We start with a 92-residue minibinder that has no settled position on its target, a bacterial addiction module toxin of the RelE/StbE family. Every structure here, and the effect of every swap, is computed rather than measured.

Here is the target: MNQYEIIVSKSAAKELSKLPKQVNNKIIKAILALSGDPRPNGAKKLRGISENWRIRIGDYRVIYAVADEILVVDIRKVGHRKDIYE

And here is the starting design: SDNVTVSLLVSVRKLDDGSYRIEAWILIEEGDDTKYDFVNIKIAPGGSRTIKIDGDDVYELTLLSAEEDDSGRVSLEFTVDGNPLNVRTLLQ

Folding the sequences together gives this model.
Amino acid sequence: MNQYEIIVSKSAAKELSKLPKQVNNKIIKAILALSGDPRPNGAKKLRGISENWRIRIGDYRVIYAVADEILVVDIRKVGHRKDIYE
Amino acid sequence: SDNVTVSLLVSVRKLDDGSYRIEAWILIEEGDDTKYDFVNIKIAPGGSRTIKIDGDDVYELTLLSAEEDDSGRVSLEFTVDGNPLNVRTLLQ
């Protein structure tokens, strides 16, 4: 059952388009899965004011915000771990 | 069986002329074959666009309807080569 709406920021969409093709499918599938479970096993809550979370797909990271009151997952950043500073 | 699954990861904006900007990763699955690509198209309700996925595979995306509500969301009914999908998302 799809319960959360996934919103992809313009910058995150651009980063997705730059990713290596062999990982791209896995990352897209992981993002889509957040609609049913925005805090899957291995997700890490990040420090700060915002309700930001991170998931790992190999050497890649997806940073997203969760707004439970309105059932939204906002994809903020996608990138390689060496390029993502949490 | 004739099972084709289409999935979208979509961002939608409404343009000044009443059409929509659709930015989406499209995954098309049929049997063991998975095709995926990014598309960035302008389309009005009732309109169609030819899209290319994974190099040379050509599909027709049709936006059958778009219904906006008072929460700032839009419900979109699409087909991709006649395979239906529905999306409800926040207008950006």

Each trial alters the best design so far, which we call the template.

## Trial 1: Positions 11 and 34

We swap S to L at position 11 and T to S at position 34, and the prediction is an improvement. A defined pose appears, with L11 on the first strand resting against the target's V8 and K10, while S34 on the third only grazes target N25 and K29. The added hydrophobic contact may help, but we cannot separate the swaps. Both enter the template.

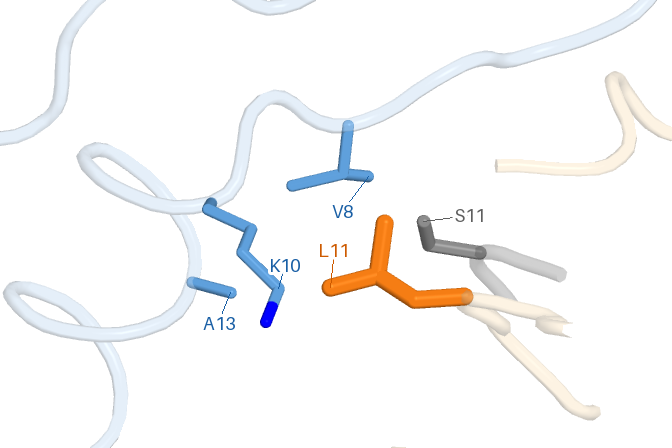
S to L at position 11, with the old side chain gray, the new one orange, and target V8, K10 and A13 blue. Here and below, any dashes link polar atoms that lie close in one sampled model; the text counts only contacts that most of the models share.

## Trial 2: Positions 9 and 11

Together, L to Y at position 9 and L to M at position 11 are predicted to harm binding. L9 lies against the target's I6, V8 and I31, whereas tyrosine only skims V8, and M11 finds no lasting partner. Leucines seem to fit this largely hydrophobic surface better, and we keep both.

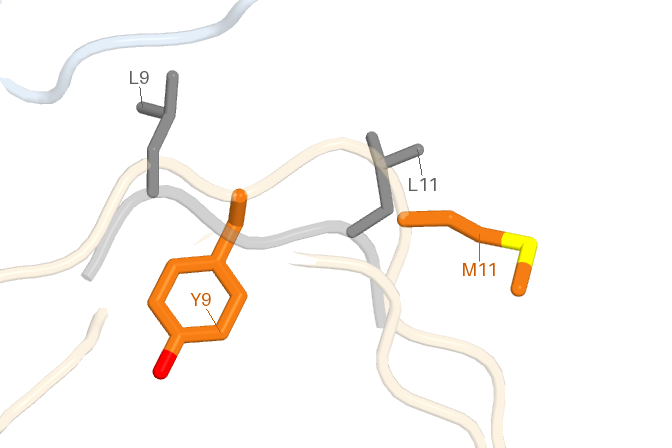
L to Y at position 9 and L to M at position 11, with the old binder overlaid on the new pose.

## Trial 3: Positions 25 and 88

With W to A at position 25 and R to H at position 88, predicted association is strongly disfavored relative to the template. No reliable pose remains. W25, on the second strand, spans the target's helical residues A13, L16, S17, N24 and I28, while R88 hardly reaches target E5. Losing the broad ring is therefore the likelier cause.

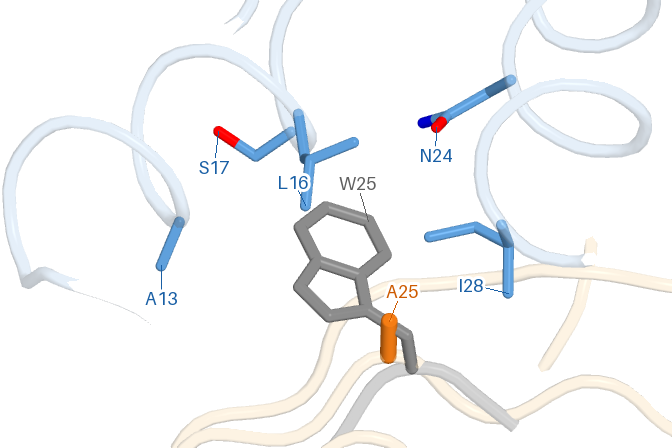
W to A at position 25, with target A13, L16, S17, N24 and I28.

## Trial 4: Position 9

Next, L to F at position 9 seems to hurt predicted binding. The pose, in which leucine meets target I6, V8 and I31, becomes uncertain. Phenylalanine is also hydrophobic, so the trouble is probably the size or shape of its rigid ring.

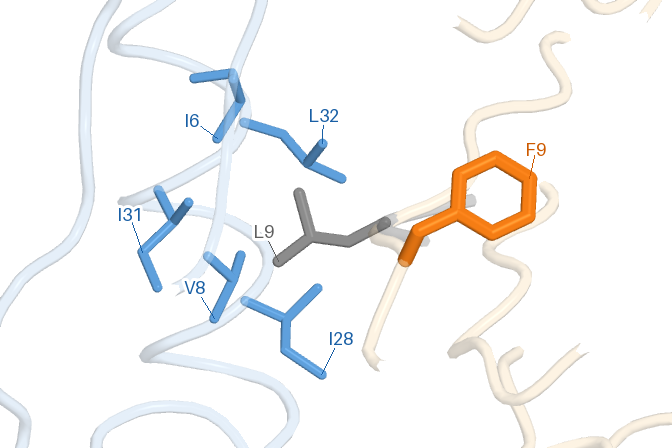
L to F at position 9, with target I6, V8, I28, I31 and L32.

## Trial 5: Position 73

The computed verdict on R to W at position 73 is a large improvement. This sixth-strand position gives up a salt bridge to target E5 and settles against target I7 and V72. Covering those hydrophobic side chains plausibly gains more than a charge pair that competes with water. W73 joins the template.

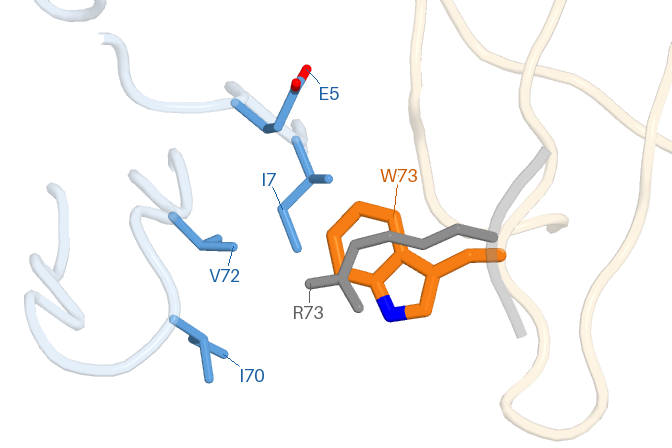
R to W at position 73, with target E5, I7, I70 and V72.

## Trial 6: Position 73

Applied to this template, W to Y at position 73 is predicted to weaken binding. Tyrosine only brushes target I7 and V72, which suggests the patch needs tryptophan's larger double ring. We keep W73.

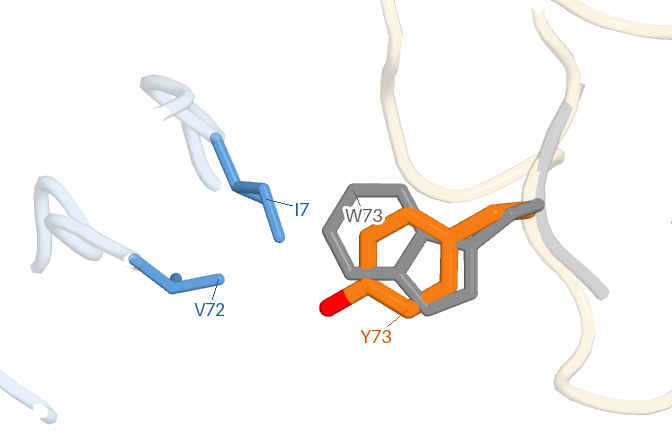
W to Y at position 73, with target I7 and V72.

## Trial 7: Position 37

For the binder carrying D to W at position 37, modelled association is far less favorable than the template's. The third-strand aspartate forms a salt bridge with target K21, while tryptophan holds onto nothing. Bulk is apparently no substitute for that negative charge.

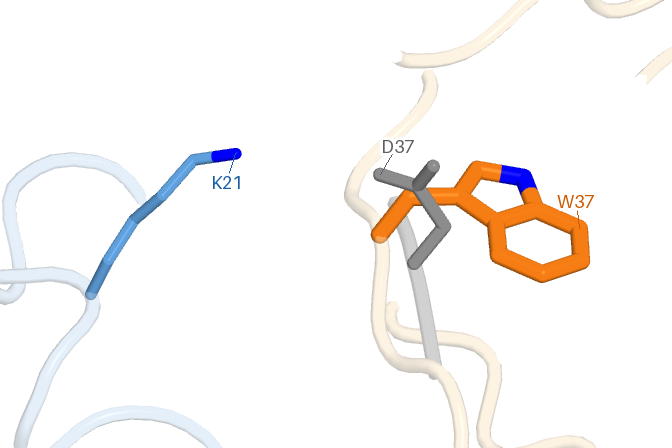
D to W at position 37, with target K21.

## Trial 8: Position 92

Swapping Q to Y at position 92 looks neutral for predicted binding. Either residue, at the binder's tail, leans on target K10, so the ring adds no new partner. The template keeps Q92.

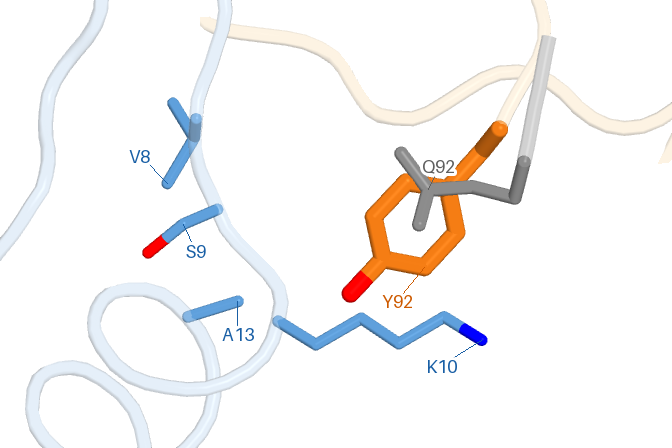
Q to Y at position 92, with target V8, S9, K10 and A13.

## Trial 9: Position 88

On its own, R to H at position 88 comes out as a neutral change in the prediction. Both side chains reach from the seventh strand to rest against target E5. R88 stays, and we have more reason to attribute trial 3 to losing W25.

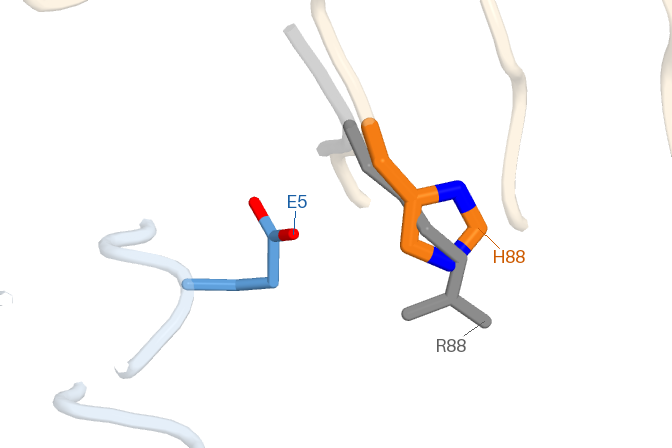
R to H at position 88, with target E5.

## Trial 10: Position 90

Swapping L to A at position 90 is expected to be detrimental to binding. This seventh-strand leucine sits against target I7, which alanine scarcely reaches, probably leaving hydrophobic surface uncovered. L90 remains.

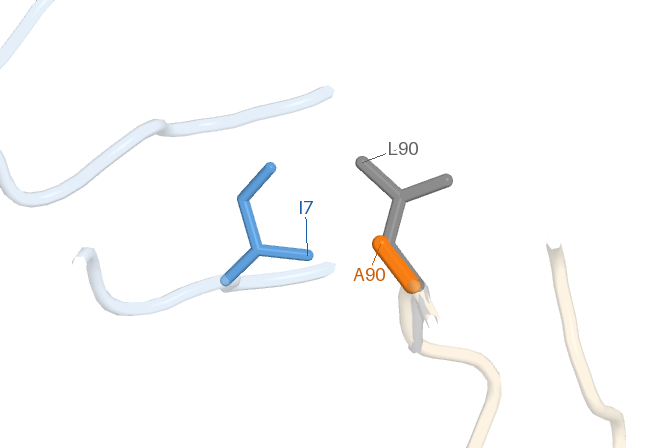
L to A at position 90, with target I7.

## Trial 11: Position 36

With Y to V at position 36, predicted association is favored over the template. This third-strand residue keeps its backbone hydrogen bond to target K21 and its contacts with target N25 and I28, but trades N24 for K29. The target's N24 now hydrogen-bonds to the binder's W25, so the smaller valine may let that tryptophan settle better. We carry V36 forward.

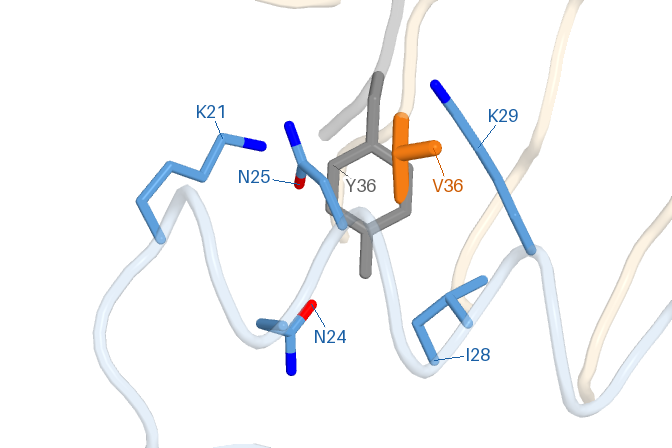
Y to V at position 36, with target K21, N24, N25, I28 and K29.

## Trial 12: Positions 25 and 36

Pairing W to M at position 25 with V to S at position 36 appears to hurt modelled binding. Methionine loses target A13 and S17, along with the hydrogen bond to N24. Serine gains hydrogen bonds to target N25 but leaves K21, I28 and K29. The polar gains apparently cannot repay the lost coverage, though we cannot say which swap costs more.

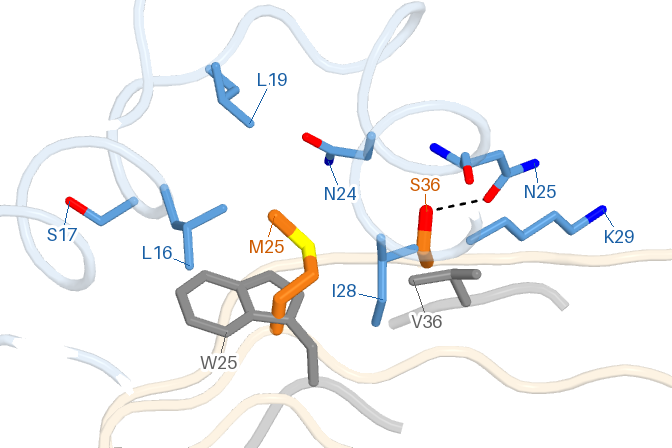
W to M at position 25 and V to S at position 36, with target residues including L16, N24, N25 and I28.

## Trial 13: Positions 9 and 54

For L to Y at position 9 with D to P at position 54, the prediction is a large setback. The binder no longer sits in any dependable way. Tyrosine again replaces the leucine facing target I6, V8 and I31, while proline removes a salt bridge to target K21 and may distort the binder's loop. Either could contribute.

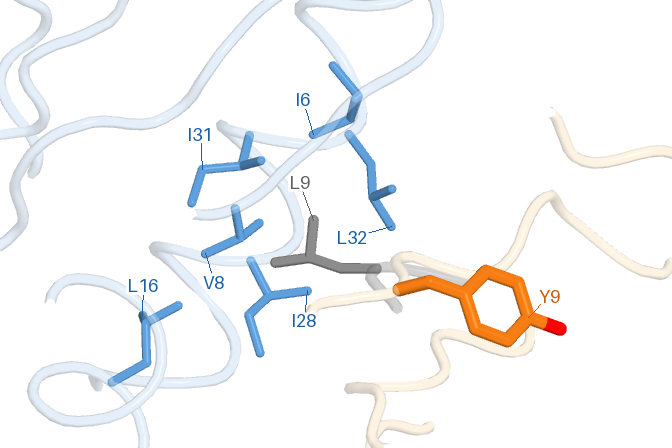
L to Y at position 9, with target residues including I6, V8 and I31.

## Trial 14: Positions 87 and 90

Applied together, V to H at position 87 and L to W at position 90 are predicted to impair binding. In this template, both seventh-strand positions make only glancing contact, with target E5 and I7 respectively. Little changes beyond H87 also grazing target I6, so the contacts do not explain the loss.

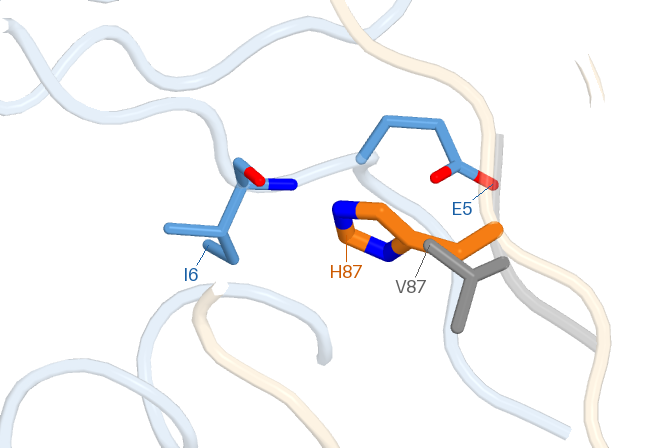
V to H at position 87, with target E5 and I6.

## Trial 15: Position 10

With V to M at position 10, computed association is on par with the template. Neighbors along a strand point opposite ways, so this side chain probably faces away from the surface that L9 and L11 engage. Both versions merely skim target V8, and V10 stays.

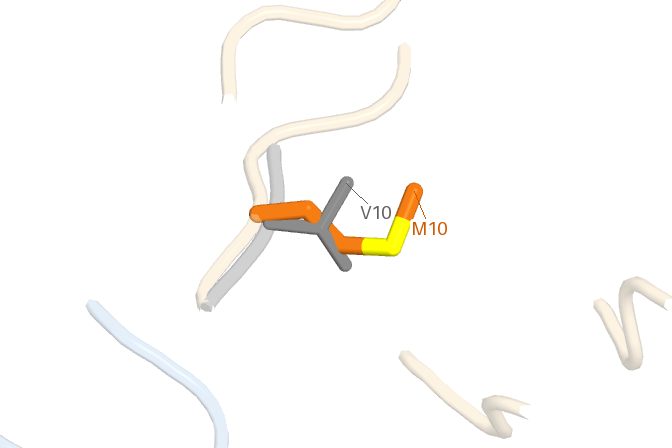
V to M at position 10, with no target residue near enough to draw.

## Trial 16: Position 88

Changing R to K at position 88 seems to leave predicted binding about the same. Both residues lie against target E5 and make a backbone hydrogen bond to it, which needs no particular side chain. The template is unchanged.

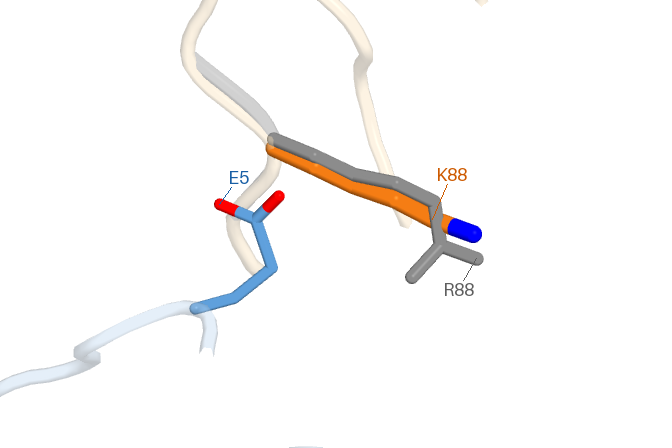
R to K at position 88, with target E5.

## Trial 17: Positions 25 and 37

The computed result for W to F at position 25 with D to S at position 37 is a large setback. Phenylalanine still covers target A13, L16, S17 and I28, but its ring cannot hydrogen-bond to N24. Serine loses the salt bridge to target K21. That echoes trial 7, although both swaps may share the cost.

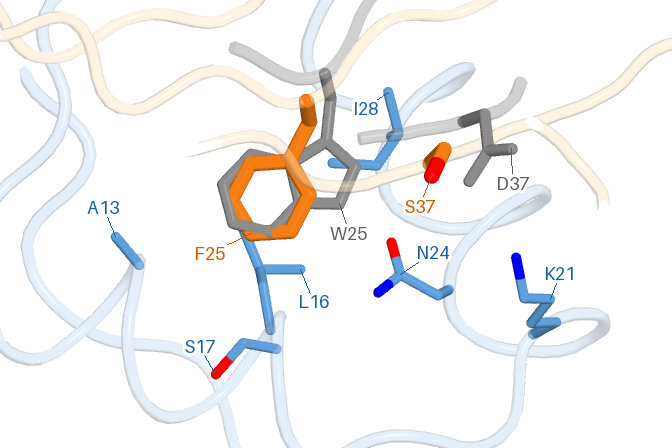
W to F at position 25 and D to S at position 37, with target A13, L16, S17, K21, N24 and I28.

## What this target wants

The best design is the template from trial 11, which carries L11, S34, V36 and W73. Its interface is confidently modelled, and it ranks far above the start.

Here is its sequence: SDNVTVSLLVLVRKLDDGSYRIEAWILIEEGDDSKVDFVNIKIAPGGSRTIKIDGDDVYELTLLSAEEDDSGWVSLEFTVDGNPLNVRTLLQ

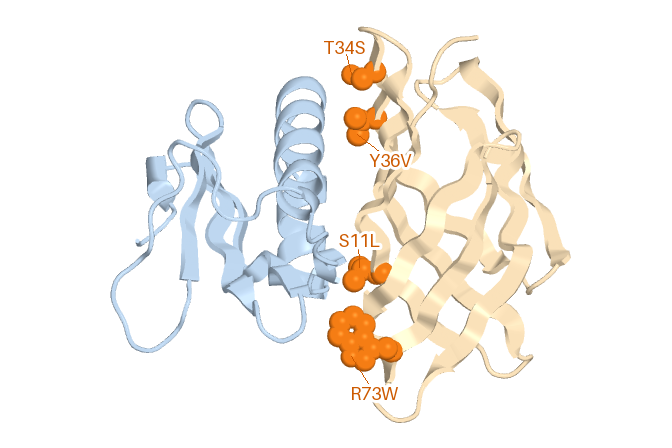
The final complex, with the target pale blue, the binder pale orange, and side chains that differ from the start as orange spheres.

Along the target's strands, the predictions favor hydrophobic side chains of matching size: leucines at binder positions 9 and 11 around target V8, tryptophan at 73 over target I7 and V72, and leucine rather than alanine at 90.

Against the target's helices, they favor tryptophan at binder position 25, for its breadth and its hydrogen bond to target N24, with a compact valine at 36. The binder's L27 rests on target K29 and L32, and its acidic D37 and D54 pair with target K21, the evidence being clearer for D37.

Binder positions 10, 88 and 92 tolerate the swaps tried. The predictions steer us away from aromatic rings at 9, smaller replacements for the tryptophans at 25 and 73, and losing the negative charge at 37.